Scientist: The target is Excisionase: MLVKLSEWLKVRFPDGQAPDPRTCRREIDLGTLPGKRIGRTYYVDMEKEKSSSGDAMLDDLLSH

The starting minibinder is: SLSLKEKLEIFYKKMHSLHLKILDKIEDARKGRASPEELMKELKKQAKEYKKVSNDPKVKKLLKSKGVSKLAWGISQTKKALSILYKEIKKMIQ

Colleague: Every structure and binding change here comes from a model's prediction, not from measurement.

Scientist: In the first trial, binder Leu43 starts against target Leu61, and binder Lys70 against target Gln17, Ala18 and Pro19. What does L43M/K70G do to the interaction?

Colleague: Nothing notable; it is predicted to hold, and the starting design remains the baseline. Methionine still meets Leu61. Glycine loses the packing but keeps a backbone hydrogen bond to Gln17, suggesting that the lysine side chain is dispensable.

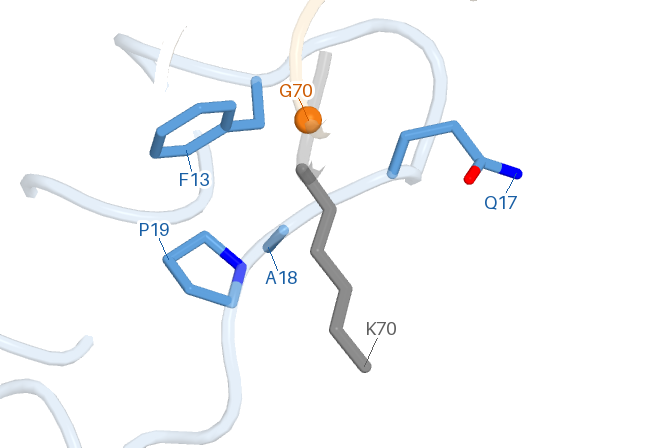
K70G near target Gln17, Ala18 and Pro19, with the old side chain gray, the new residue orange and target residues blue. Only one of the repeated predictions is pictured each time, with dashes for its possible hydrogen bonds; the text follows the consensus of the predictions, so the two can differ.

Scientist: Binder His16 grazes target Glu27, and binder Ala47 meets target Leu61 and Leu62. The binder's Gln77 and Lys80 hydrogen-bond to the target, the former at Glu27 and Thr32, the latter at Glu49 and Ser52. H16D/A47T/Q77H/K80L: gain, loss or wash?

Colleague: A predicted loss. Histidine still bonds to Glu27, but aspartate brings a like charge near it, and leucine trades lysine's bonds for contact with target Pro34. Either could be costly.

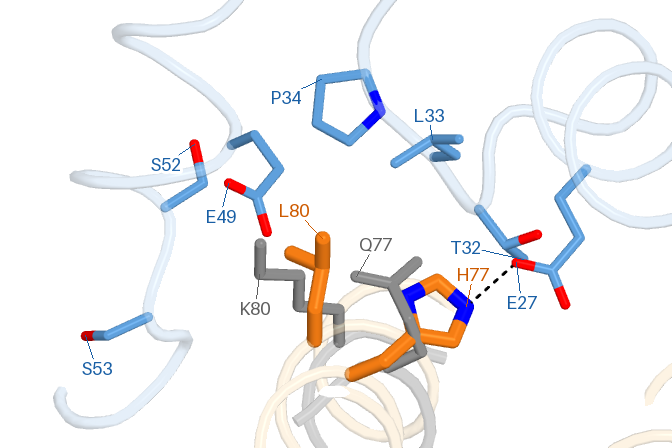
Q77H/K80L near target Glu27, Thr32, Pro34, Glu49 and Ser52.

Scientist: Binder Glu42 has no steady contact, while binder Lys51 touches target Leu58 and Leu62 and forms a salt bridge with Asp59. Is E42K/K51Q a gain or a loss?

Colleague: Seemingly neither; the prediction is a wash, so the baseline stays. Glutamine retains only Leu62, so that salt bridge may contribute little.

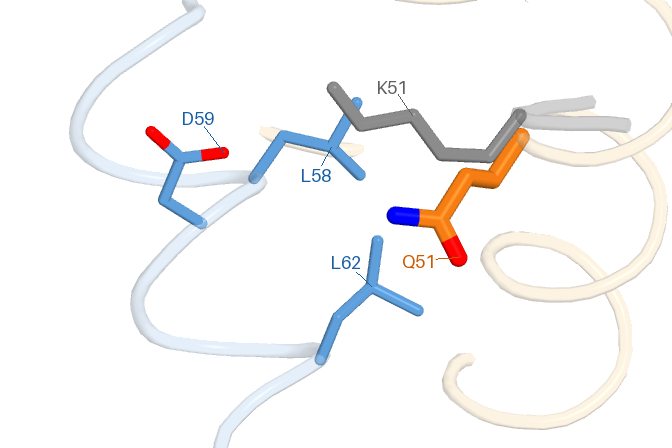
K51Q near target Leu58, Asp59 and Leu62.

Scientist: Binder Lys80 bonds to the target backbone at Glu49 and Ser52, as binder Ser83 does at Gly54. Should I prioritize K80Y/S83I?

Colleague: No, predicted binding falls. The complex cannot be modelled reliably, so lost bonds and crowding are only possible explanations.

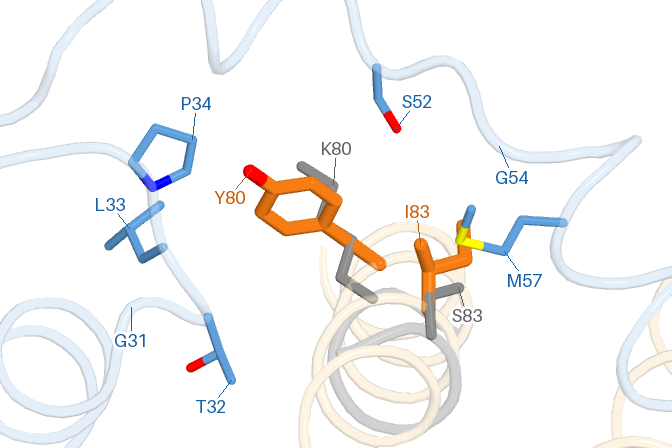
K80Y/S83I near target Ser52, Gly54 and Met57.

Scientist: Binder Lys79 pairs with target Asp55, and binder Ile84 touches target Thr32. Binder Ser83 and Tyr86 both meet target Met57. Should K79Y/S83R/I84V/Y86W keep, gain or lose binding?

Colleague: It is expected to lose binding. Its placement is uncertain, though removing a positive charge beside Asp55 while adding bulk might hurt.

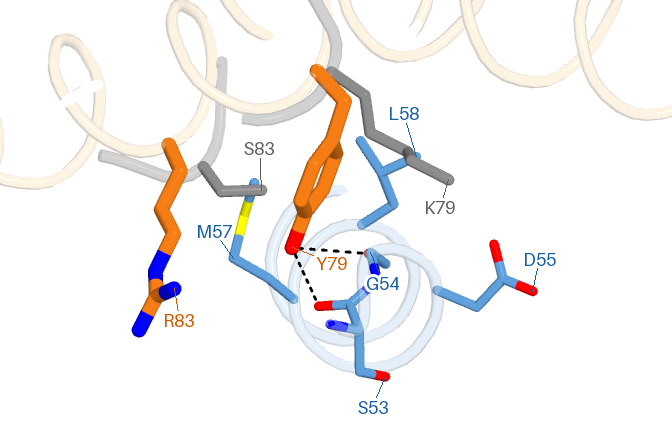
K79Y/S83R near target Gly54, Asp55, Met57 and Leu58.

Scientist: Binder Val68 and Ala81 skim target Asp15 and Thr32, respectively; binder Lys70 and Leu82 rest on target Gln17 and Leu58. What does V68I/K70N/A81Y/L82W do?

Colleague: It greatly loosens the predicted interaction. No dependable arrangement emerges, but the large rings may be hard to accommodate.

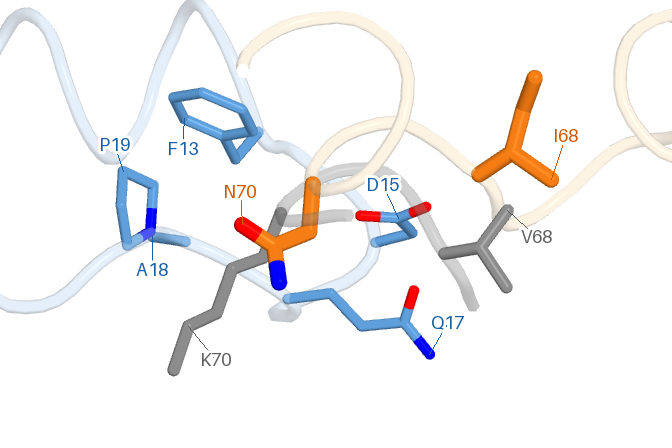
K70N/V68I near target Phe13, Asp15 and Gln17.

Scientist: Binder Trp73 nestles among target Trp8, Phe13, Pro19, Cys24, Glu27 and Leu33, while binder Ala81 just reaches target Thr32. Quick check on W73M/A81Y: gain, loss or wash?

Colleague: A large predicted loss, with no trustworthy geometry. Methionine may fill that mostly hydrophobic pocket less well than a flat ring, but A81Y also appears in the previous trial and could share the blame.

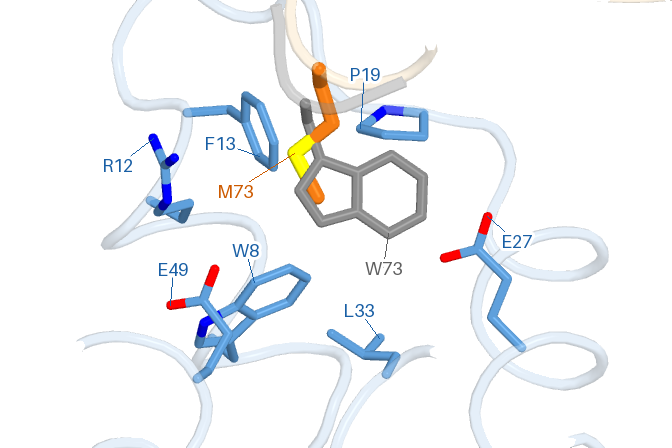
W73M near target Trp8, Phe13 and Pro19.

Scientist: Binder Leu23 touches target Leu30; binder Ser83 bonds to target Gly54 and touches Met57. In your view, is L23P/S83A a gain or a loss?

Colleague: A gain in the model, and it becomes the baseline. Proline keeps the Leu30 contact, while alanine sits against Gly54 and Met57 without the hydrogen bond. A small nonpolar group may suit that spot, although neither substitution is tested alone.

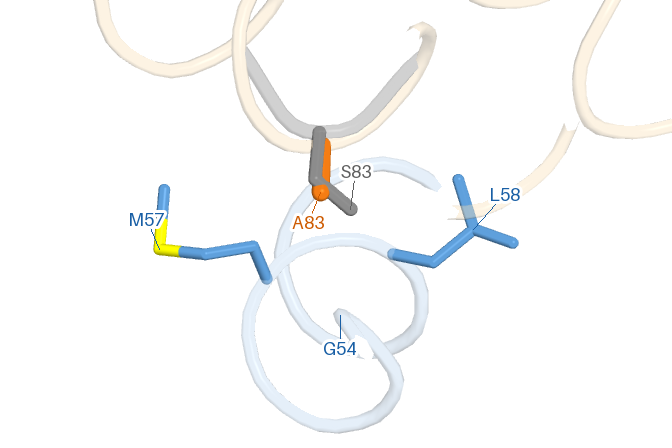
S83A near target Gly54, Met57 and Leu58.

Scientist: Binder Lys44, Ala81 and Lys87 lie by target Leu61, Thr32 and Met57, respectively, and binder Gln77 bonds to target Glu27 and Thr32. Does K44V/Q77Y/A81L/K87F deserve priority?

Colleague: No, computed binding falls sharply. Tyrosine keeps those bonds and adds target Leu33, and the other replacements still meet their neighbors. Valine drops a bond to target His64, but the contacts do not readily explain so large a decline.

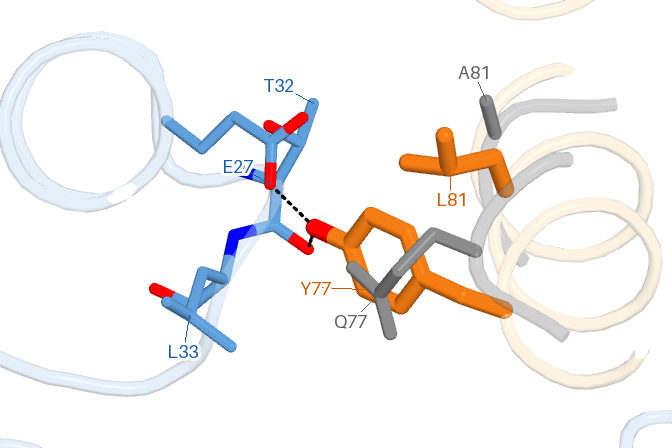
Q77Y/A81L near target Glu27, Thr32 and Leu33.

Scientist: Binder Ala47, Ala83 and Tyr86 line the target helix from Gly54 to Leu62, and binder Lys70 holds target Gln17. Is A47I/K70Q/A83T/Y86R likely to keep, gain or lose binding?

Colleague: It is predicted to lose a great deal. The backbone bond to Gln17 disappears, threonine shifts to target Leu58 and Leu61, isoleucine retains only Leu62, and arginine hardly reaches the target. The helices probably sit together less well.

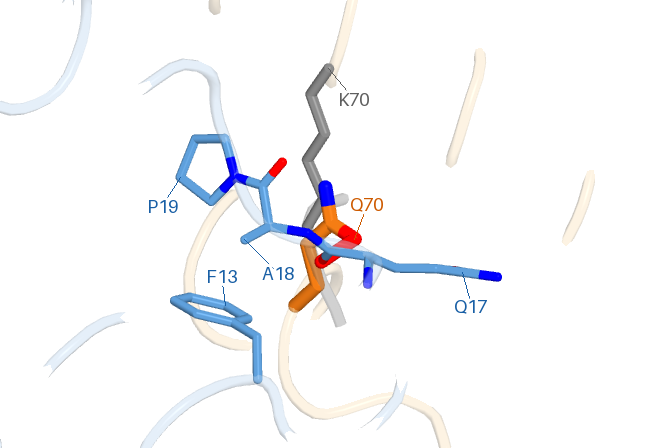
K70Q near target Gln17, Ala18 and Pro19.

Scientist: Binder Thr78 has no lasting contact; binder Tyr86 touches target Met57 and Leu61 and bonds to Asp60. How does T78I/Y86M affect the interaction?

Colleague: The modelled interaction loosens. Methionine keeps only Leu61, and isoleucine finds no steady partner. The lost tyrosine contacts might matter, but so might an indirect effect of T78I.

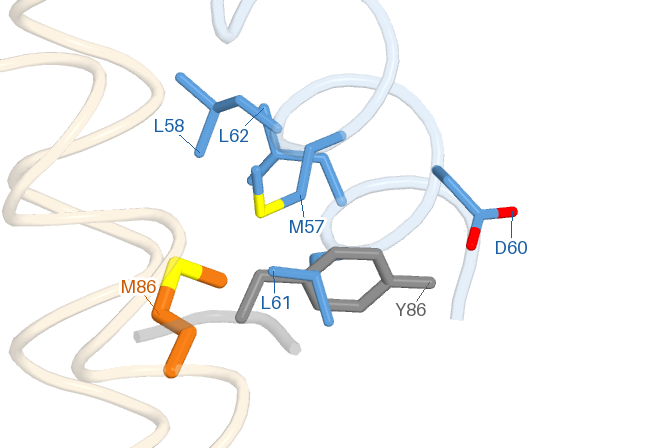
Y86M near target Met57, Asp60 and Leu61.

Scientist: Binder Lys7, Glu42 and Val53 lack steady contacts, whereas binder Gln77 links target Glu27 and Thr32. K7R/E42K/V53L/Q77R: gain, loss or wash?

Colleague: A computed loss, even though binder Arg77 forms a salt bridge with Glu27 and keeps the Thr32 bond. The other replacements remain unengaged. Binder Lys80 loses its bond to target Ser52, so the longer arginine may disturb the nearby fit.

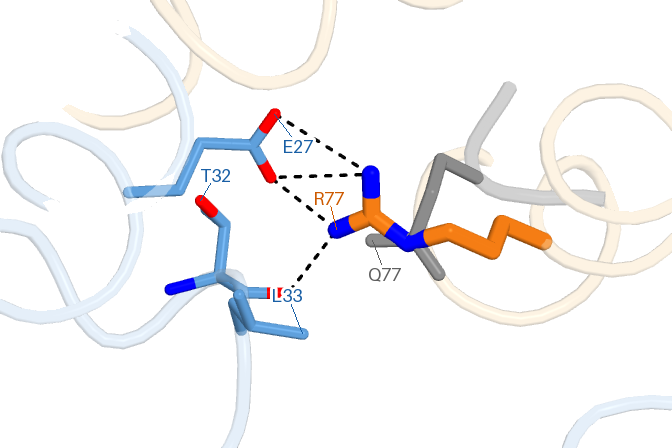
Q77R near target Glu27, Thr32 and Leu33.

Scientist: Binder Lys44 and Leu82 touch target Leu61 and Leu58, respectively; binder Gln77 and Tyr86 bond to target Glu27 and Asp60. Would you call K44R/Q77Y/L82I/Y86F a gain or a loss?

Colleague: A large loss, by prediction. Both target leucines keep those partners, but the new rings pack without hydrogen bonds, and arginine lacks lysine's bond to target His64. Losing these polar contacts together may be responsible.

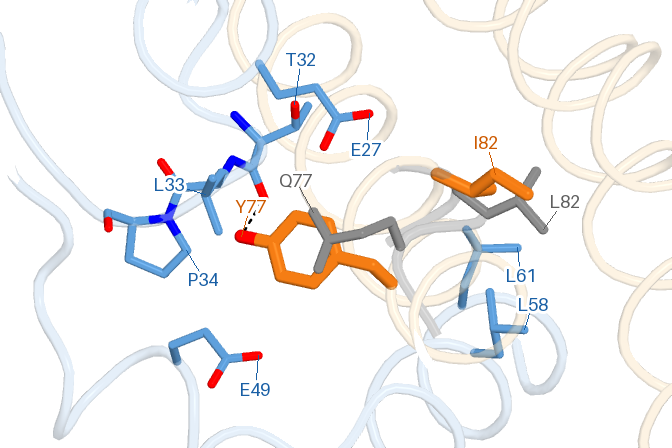
Q77Y/L82I near target Glu27, Thr32, Pro34 and Leu58.

Scientist: Binder Lys51 pairs with target Asp59, and binder Trp73 fills the target's Trp8, Phe13 and Pro19 pocket. Binder Val53 has no steady partner, and binder Ala81 brushes target Thr32. Should I prioritize K51Q/V53L/W73Y/A81V?

Colleague: Yes, predicted binding rises, making this the baseline. Tyrosine occupies the pocket and bonds to target Glu27, glutamine touches target Leu62, and the other replacements add no contacts. Binder His19 also engages target Glu27 and Thr32. Those new interactions may help, but no substitution can take sole credit.

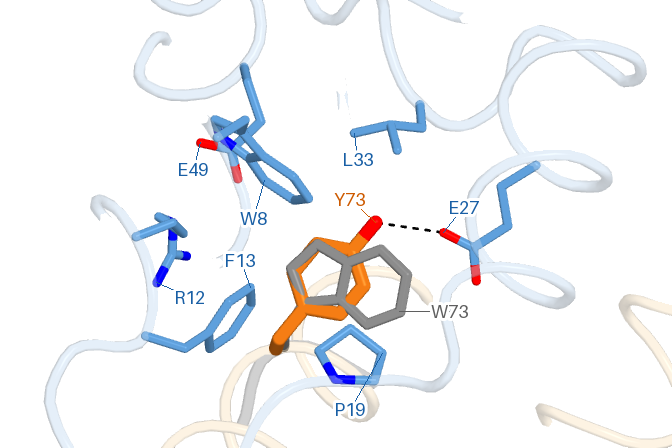
W73Y near target Trp8, Phe13, Pro19 and Glu27.

Scientist: Binder Tyr73 now holds that pocket. Binder Lys48 and Lys79 meet target Leu62 and Asp55, respectively, and binder Leu82 grazes target Leu58. Should K48R/Y73S/K79R/L82F keep, gain or lose binding?

Colleague: It is expected to lose heavily. The new contacts cannot be assigned with confidence, though serine would plausibly leave the pocket largely empty.

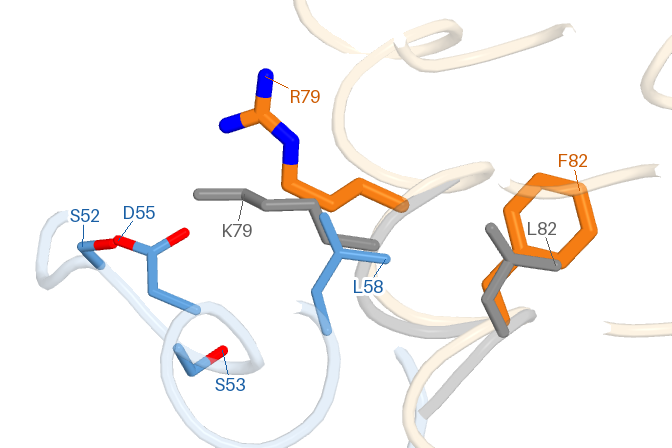
K79R/L82F near target Asp55 and Leu58, with the variant laid onto the earlier design's pose.

Scientist: Binder Tyr73 and Tyr86 bond to target Glu27 and Asp60, respectively. Binder Ser76 lacks a steady contact, and binder Val81 skims target Thr32. What does Y73W/S76E/V81G/Y86M do?

Colleague: It tightens the predicted interaction and becomes the baseline. Tryptophan gives up the hydrogen bond but extends its packing to target Thr23, Cys24 and Glu27. Glutamate bonds to the backbone of target Gly54, at a helix start where negative charge is often favorable. Glycine still only skims Thr32, and methionine again keeps just target Leu61, so the gain may come from binder positions 73 and 76.

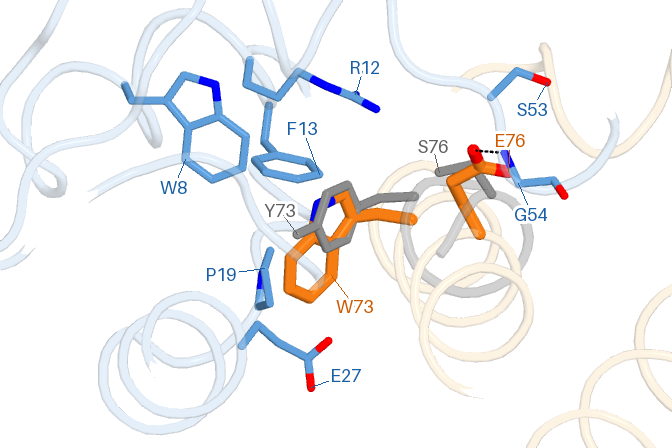
Y73W/S76E near target Trp8, Phe13, Glu27 and Gly54.

Scientist: Which design is best overall?

Colleague: This one, predicted to bind far better than the start. It carries L23P/K51Q/V53L/S76E/A81G/S83A/Y86M: SLSLKEKLEIFYKKMHSLHLKIPDKIEDARKGRASPEELMKELKKQAKEYQKLSNDPKVKKLLKSKGVSKLAWGIEQTKKGLAILMKEIKKMIQ

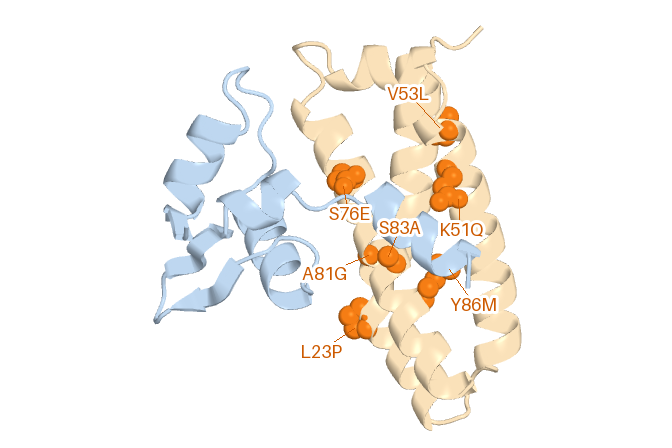
The final complex, with the target pale blue, the binder pale orange and side chains that differ from the start as orange spheres.

Scientist: What does this target want from a binder?

Colleague: The predictions favor an interface carried mainly by the binder's fourth helix, though grouped substitutions make each preference an inference. That helix offers an aromatic ring at 73 for target Trp8, Phe13 and Pro19, and glutamine at 77 for target Glu27 and Thr32. Binder Glu76, Lys79 and Lys80 supply polar partners for target Gly54, Asp55 and Ser52, respectively.

Binder Ala47, Leu82, Ala83 and Met86 cover the target's nonpolar face at Met57, Leu58, Leu61 and Leu62, although the evidence for methionine at 86 is mixed. At binder position 70, the backbone bond seems to matter more than the side chain.

In the binder, the predictions disfavor variants that lose the ring at 73, replace Gln77, Lys79, Lys80 or Leu82, or put leucine or tyrosine at 81 or anything larger than serine at 83.